# Designing a minibinder against a Chryseobacterium DUF306 protein

Our target was a DUF306 domain-containing protein from Chryseobacterium.

Target sequence: MKQKYFLFLFCSLITVSCMADKEDLIGRYSYHSNQLTDSLILKDDLYIHKIFNKDSLMYEGSGNWNLHANRITLMGFYNNENDPMEEPLSNEAAEKFLMRASCPVYKQGKEITIEINADEGIEYKKEAEKE

Starting binder sequence: SIEAYRRDLQEQEEWALRALQGLSEYEREIKSSGDASSESARRDIAKVERNKRISRRELRWAERDLRELERAENGNDDDDDEEDYLRRRRRRH

This is the structural model for those sequences.
Amino acid sequence: MKQKYFLFLFCSLITVSCMADKEDLIGRYSYHSNQLTDSLILKDDLYIHKIFNKDSLMYEGSGNWNLHANRITLMGFYNNENDPMEEPLSNEAAEKFLMRASCPVYKQGKEITIEINADEGIEYKKEAEKE
Amino acid sequence: SIEAYRRDLQEQEEWALRALQGLSEYEREIKSSGDASSESARRDIAKVERNKRISRRELRWAERDLRELERAENGNDDDDDEEDYLRRRRRRH
């Protein structure tokens, strides 16, 4: 009647709940640089990427995303982190700068971050959910 | 799995090549425009050069990792070799 064997069953349940791991990432993320706000919204298998200068929307895009081995992959991502002091290009011009971004995801308790550029110290931090 | 990792590396390579092609096309469009010497054009070309650097790095990493993955498969499947390869993979990002 030792309970170590029930831990076996919990381990196999983790593999079945891979959608639950993606479910943990669903939400709003942001980082700020000067007056720019870079917002990333993760939904089931679609992300929405918005960049604001104060209240003005400067860029909006979307694409597919996946999670594998604690790395998120964002397809067709406009990586504005290389221009932190500049406004983003227009949507038309930004289409020339889309890339596949692959970023580590760190989860510590309820804190989730996406390390979009470790060399520059730029991270998306998950925002608190609604009230 | 190793096959999922290989597919991820191939996708990384394809996206990097596509990005480099698109950036080169955009650079040509800027340089052939009537305002190619403007401050806006110079800023956009600088952004192209930064993004080319990133895409070339992504391409080099994907090609190197694909070659090392192929070498590990051809050199017999030693668990130590695979572990060492995956350890190096974690350090790049």

Every structure and binding effect here was predicted by computer rather than measured.

## The two long helices

We began with Arg50Leu and Ile54Val, in the binder's second helix. Arg50 had only grazed the target's Asn82, and Ile54 its Glu81 and Met99. The mutant ranked lower than the start. It could not be placed reliably on the target, so contacts offered no explanation, and the start remained the running best.

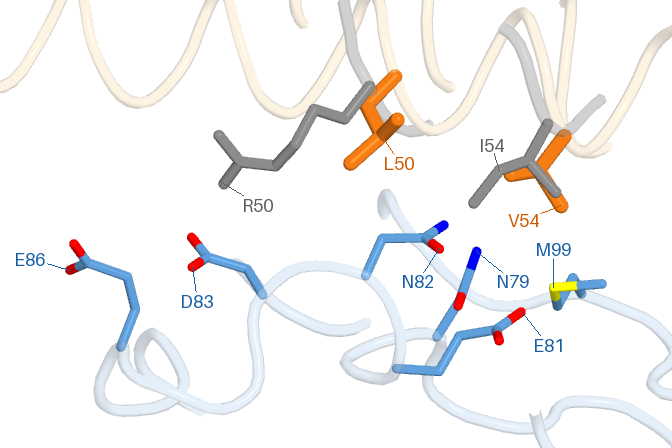
Arg50Leu and Ile54Val, with old side chains in gray, new ones in orange, and target residues, including Glu81, Asn82 and Met99, in blue. The close-ups each come from a single predicted structure, whose polar contacts are dashed; the text goes by what most predictions agree on, which may be fewer bonds.

Next came Trp15Glu and Glu73Ile. Trp15, in the first helix, had rested against the target's Met75, Gly76, Met99 and Arg100, while Glu73, in the second, had no lasting contact. Predicted binding was greatly improved, and both replacements were carried forward. Glu15 leaned on Arg100 alone, and Ile73 stayed clear. The binder shifted: Asp8 traded its salt bridge with target Arg100 for a hydrogen bond to target His68, Gln12 reached target Ser102, and Arg50 hydrogen-bonded to the backbone of target Asn80. Perhaps a smaller, acidic side chain beside Arg100 let the helices settle better, though neither replacement was tested alone.

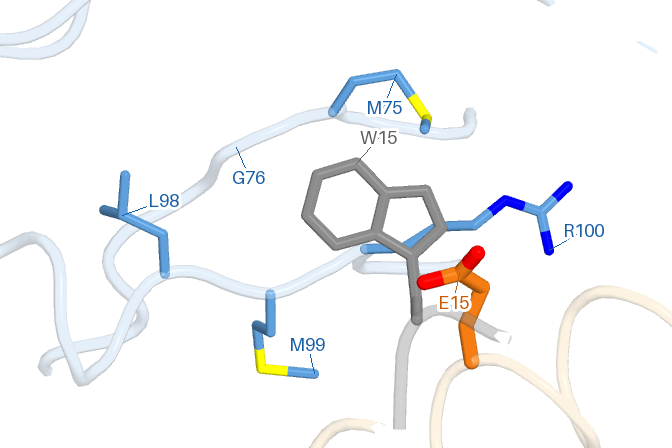
Trp15Glu beside the target's Met75, Gly76, Met99 and Arg100.

Then we had Tyr26Asp and Arg91Trp. Tyr26, in the first helix, had lain against the target's Lys96 and Phe97, whereas Arg91, in the binder's tail, had no regular partner. This mutant ranked far below the running best and gave no dependable bound arrangement. Losing the aromatic ring was a plausible cause, but the tryptophan could also have contributed.

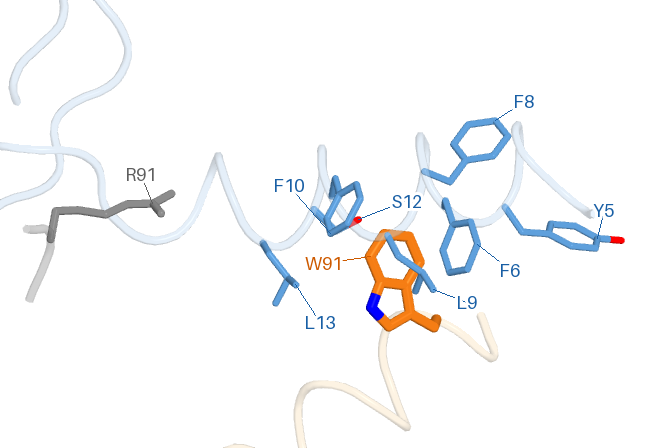
Arg91Trp, with the mutant laid onto the earlier design's pose, near the target's Phe6, Leu9, Phe10 and Leu13.

## Around the target's Met99, Arg100 and Arg71

Glu58Met and Asp65Glu both fell in the second helix, where Glu58 had pressed on target Met99 and Asp65 had brushed target Arg71. The predicted effect was strongly negative. Met58 touched target Met99 and Ala101, Glu65 held no contact, and the binder moved, gaining a salt bridge from Glu15 to target Arg100 but losing Asp8's bond to target His68. Notice that added hydrophobic contact did not guarantee a better design.

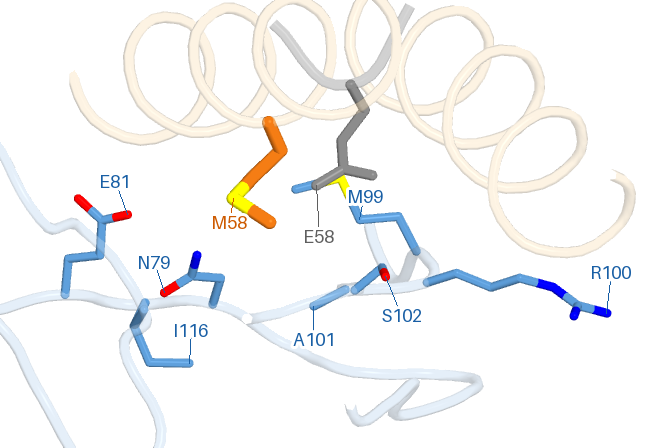
Glu58Met among the target's Met99, Arg100 and Ala101.

What about Glu11Gln with Arg89Gln? In the first helix, Glu11 had formed a salt bridge with target Arg100, and in the tail, Arg89 had just reached target Ala69. Predicted binding was essentially unchanged, so the running best stood. Gln11 still lay against Arg100, and Gln89 had no partner. The binder's Asp8 left target His68 to pair with Arg100, which may have compensated for the missing charge.

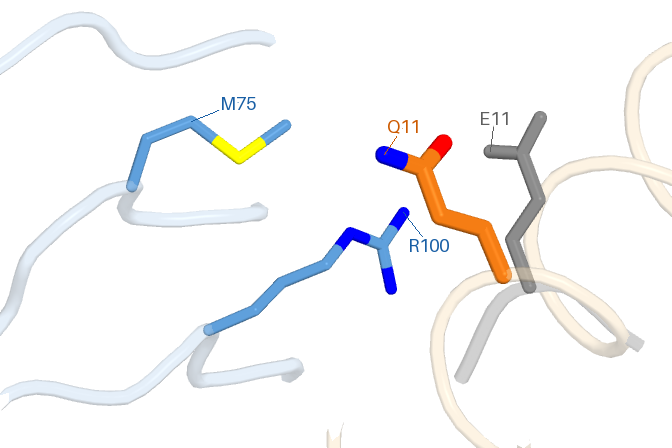
Glu11Gln with the target's Met75 and Arg100.

Ser37Gly and Arg91Ala changed two loop residues, neither in sustained contact with the target. The mutant ranked about level and was not kept. The new residues also stayed out of contact. Asp8 again lost its hydrogen bond to target His68, suggesting that this bond was dispensable.

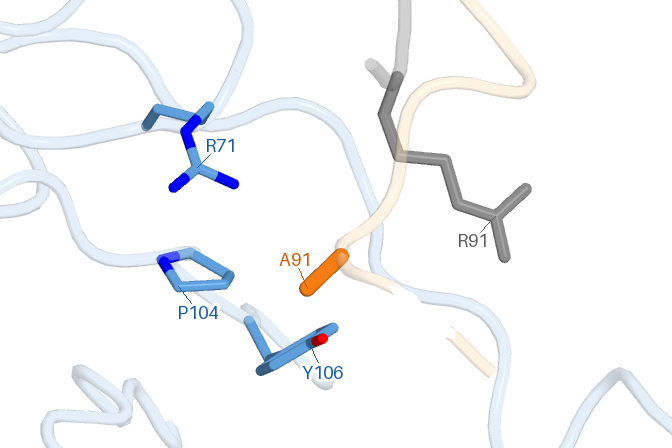
Arg91Ala, with the old binder laid onto the new pose, near the target's Arg71, Pro104 and Tyr106.

## The target's Glu81 and Phe97 loops and their surroundings

Arg89Gln returned, now with Arg57Leu. Arg57, in the second helix, had made a salt bridge with target Glu81 and rested on target Asn117, while Arg89 had skimmed target Ala69. This pair was expected to hurt. Neither new residue engaged the target, and the binder shifted, losing packing against the target's Asn79, Asp83 and Phe97. Since Arg89Gln had been tolerated in another pairing, the likelier cause was removing the positive charge opposite Glu81.

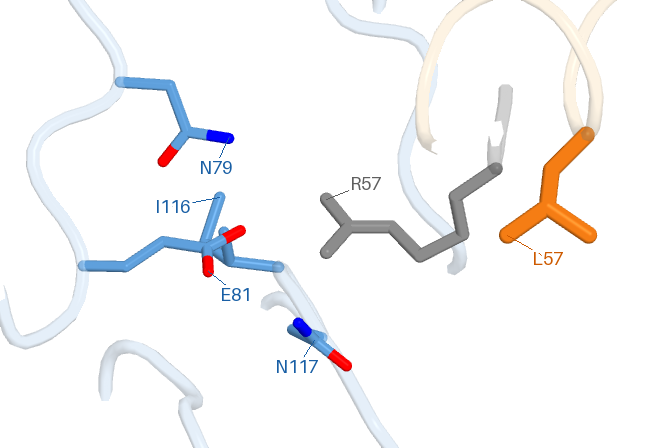
Arg57Leu facing the target's Asn79, Glu81, Ile116 and Asn117.

The next mutant combined Tyr26Glu, at the position covering target Lys96 and Phe97, with Arg92Val, at an unengaged tail position. Predicted binding was sharply reduced. Glu26 hardly reached those neighbors, and Val92 remained free. In the altered pose, the binder's Asp44 paired with Lys96, but its Leu23 came off Phe97 and its Glu11 lost the salt bridge to target Arg100. As with aspartate, an acid seemed a poor substitute for tyrosine's broad ring, even beside a lysine.

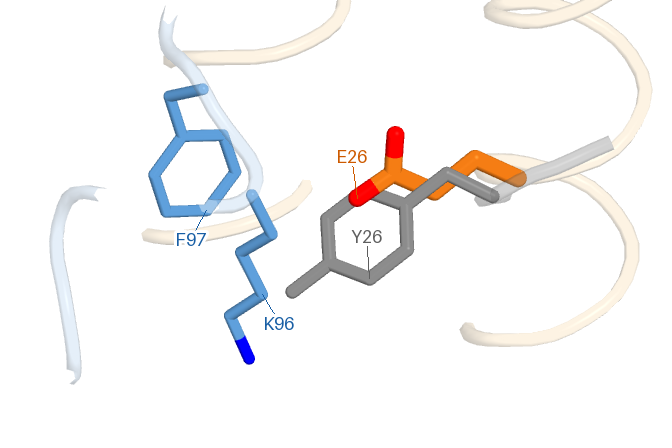
Tyr26Glu, with the old binder laid onto the new pose, beside the target's Lys96 and Phe97.

Glu58Leu and Asp65Tyr revisited the residues that had leaned on target Met99 and grazed target Arg71, respectively. The mutant ranked much lower. Leu58 and Tyr65 made similar contacts, but the binder moved, separating Gln12 from target Ser102 and Tyr26 from target Lys96. Position 58 may have been ill suited to hydrophobic side chains, although both such mutants also replaced Asp65.

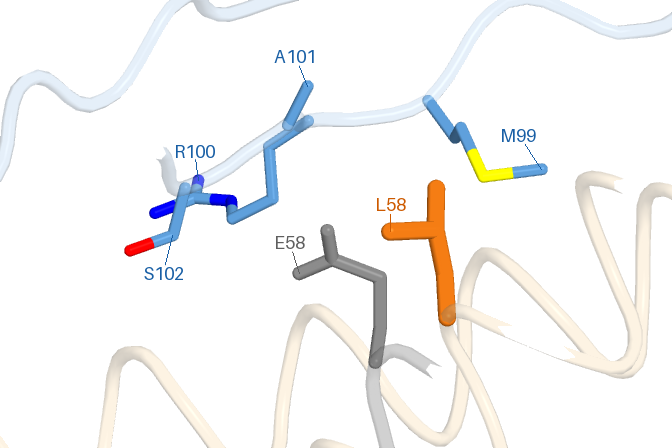
Glu58Leu next to the target's Met99, Arg100, Ala101 and Ser102.

Ala4Tyr and Arg50Thr altered both long helices. Ala4 had scarcely met target His68, while Arg50 had hydrogen-bonded to the backbone of target Asn80 and formed a salt bridge with target Asp83. Here the predicted effect was large and negative. The pose changed, with Tyr4 settling against His68 and Thr50 out of contact. Threonine, short and uncharged, probably could not hold this acidic loop as arginine had.

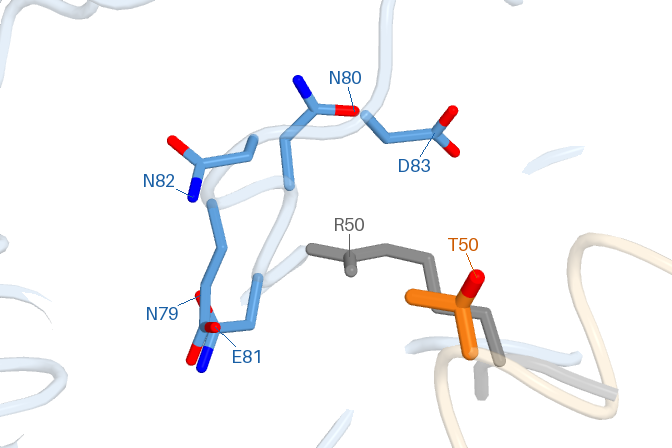
Arg50Thr along the target's loop from Asn79 to Asp83.

Then came Tyr26Phe and Arg57Tyr. Remember that Tyr26 had covered the target's Lys96 and Phe97, and Arg57 had engaged its Glu81 and Asn117. These replacements were expected to hurt badly. No trustworthy pose emerged, so the cost of losing the hydroxyl at 26 could not be separated from that of losing the charge at 57.

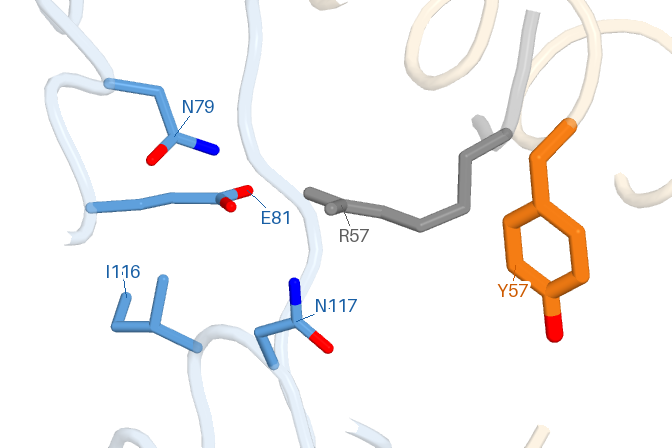
Arg57Tyr near the target's Asn79, Glu81, Ile116 and Asn117.

Lys47Arg and Asn51Phe sat a turn apart on the second helix. Lys47 had made a hydrogen bond to target Tyr78 and a salt bridge with target Asp83, and both old residues had touched target Phe97. The mutant ranked higher and became the running best. Arg47 gave up the salt bridge but kept the hydrogen bond and lay against both Tyr78 and Phe97. Phe51 nestled among the target's Tyr78, Asn79 and Phe97. Together, the flat guanidinium group and phenyl ring probably covered this aromatic patch more fully.

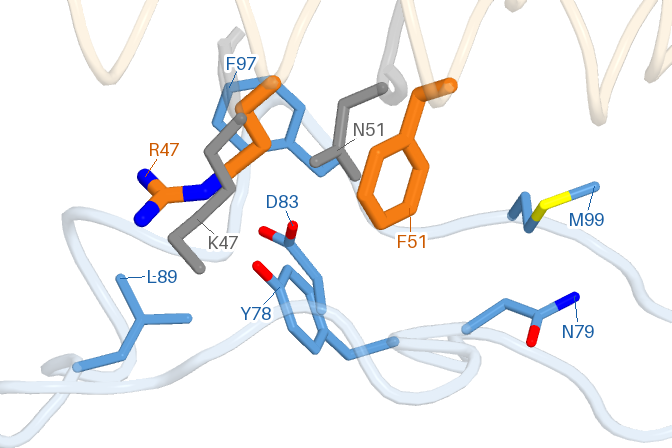
Lys47Arg and Asn51Phe with the target's Tyr78, Asn79, Asp83 and Phe97.

On that background, Phe51Met replaced the ring beside target Tyr78, Asn79 and Phe97, and Ala72Leu changed a non-contacting residue farther along the helix. Predicted binding was greatly reduced. Met51 retained the aromatic neighbors but missed Asn79, Leu72 only brushed the target's Leu9, and the binder's Glu58 left target Met99. A flexible chain may have filled this site less well than a rigid ring, though Leu72 could not be ruled out.

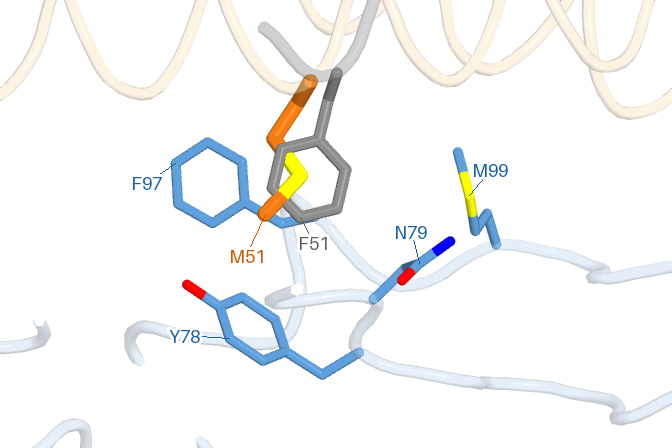
Phe51Met amid the target's Tyr78, Asn79, Phe97 and Met99.

## The first helix and the target's Lys96 to Ser102

Now consider Asp8His with Asn76Gly. In this running best, Asp8 had only lightly touched target Arg100, and the loop residue Asn76 had no stable contact. The predicted effect was about neutral, and neither replacement was retained. His8 skimmed the target's Arg71, Thr73, Arg100 and Ser102, while Gly76 stayed clear. Apparently, marginal contacts had simply been exchanged for others.

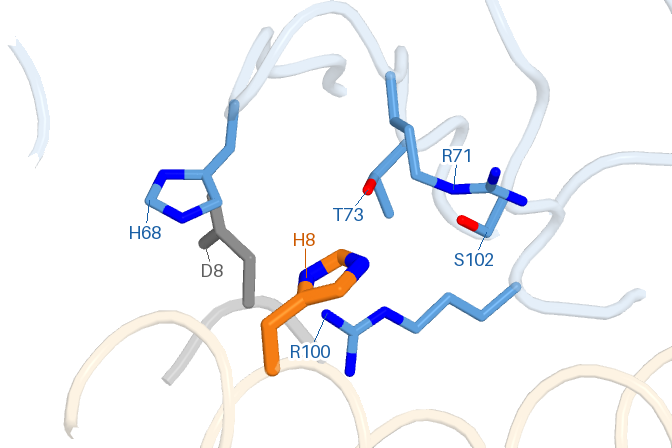
Asp8His near the target's His68, Arg71, Thr73, Arg100 and Ser102.

Ala19Lys, in the first helix, came with Ile73Arg, in the second. Neither old residue had held on to the target. Predicted binding was improved, giving a new running best. Lys19 hydrogen-bonded to the backbone of target Lys96 and Leu98 and lay along target Met99, while Arg73 remained unengaged. As the binder shifted, its Leu9 met target Arg71, Gln12 hydrogen-bonded to target Arg100, and Glu58 left Met99. Lysine was the likelier contributor, since its long chain could deliver an amino group to backbone carbonyls beyond alanine's reach.

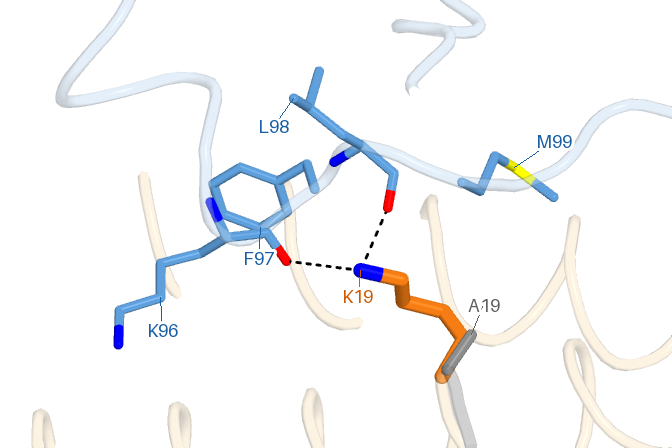
Ala19Lys alongside the target's Lys96, Phe97, Leu98 and Met99.

Asp8His appeared again, with Arg89Ile. By now Asp8 had a hydrogen bond to target His68 and a salt bridge with target Arg100. Arg89 had bonded to the backbone of target Ala69, close to the like charge of target Arg71. The mutant ranked about the same and was set aside. His8 rested on His68 and hydrogen-bonded to the target's Arg100 and Ser102. Ile89 lost contact, the binder's Leu9 left Arg71, and its Arg91 lost a salt bridge to target Glu123. New hydrogen bonds and relief of charge repulsion may have balanced those losses.

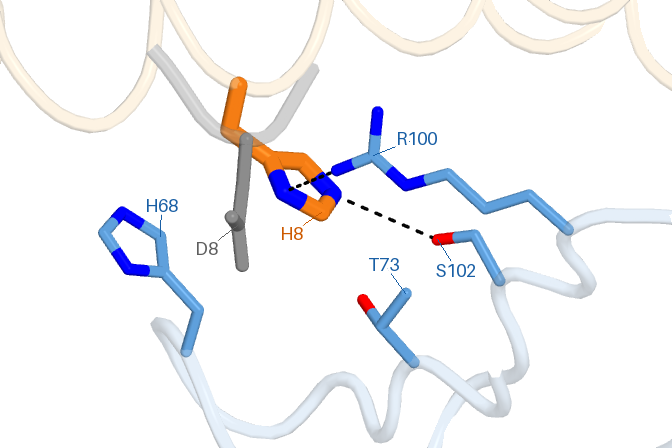
Asp8His with the target's His68, Thr73, Arg100 and Ser102.

## The interface as a whole

The best design overall carried Trp15Glu, Ala19Lys, Lys47Arg, Asn51Phe and, by way of isoleucine, Glu73Arg. It ranked far higher than the start, and its interface was predicted with confidence.

Final binder sequence: SIEAYRRDLQEQEEEALRKLQGLSEYEREIKSSGDASSESARRDIARVERFKRISRRELRWAERDLRELERARNGNDDDDDEEDYLRRRRRRH

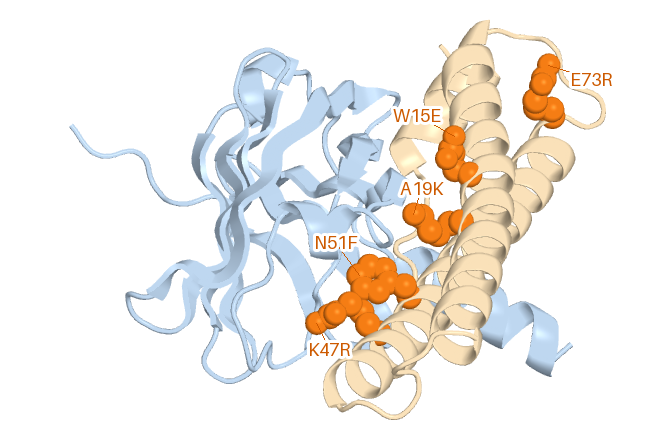
The whole final complex, with the target pale blue, the binder pale orange, and side chains that differ from the start as orange spheres.

So what did this target want? Because replacements came in pairs, the lessons for single positions remained inferences. The predictions favored broad coverage of the target's Tyr78 and Phe97 patch, using the binder's Arg47, aromatic Tyr26 and Phe51, and aliphatic Leu23 and Val48. They favored long, positive side chains at binder positions 50 and 57, opposite target Asp83 and Glu81. Along the first helix, they favored glutamate over tryptophan at 15, among polar residues surrounding target Arg100, and a lysine at 19 to reach the target's backbone.

Binder positions 8 and 11 and several loop positions tolerated some change. The predictions argued against acids at 26, removing the arginine at 50 or 57, trading the ring at 51 for methionine, and making 58 hydrophobic while also altering Asp65.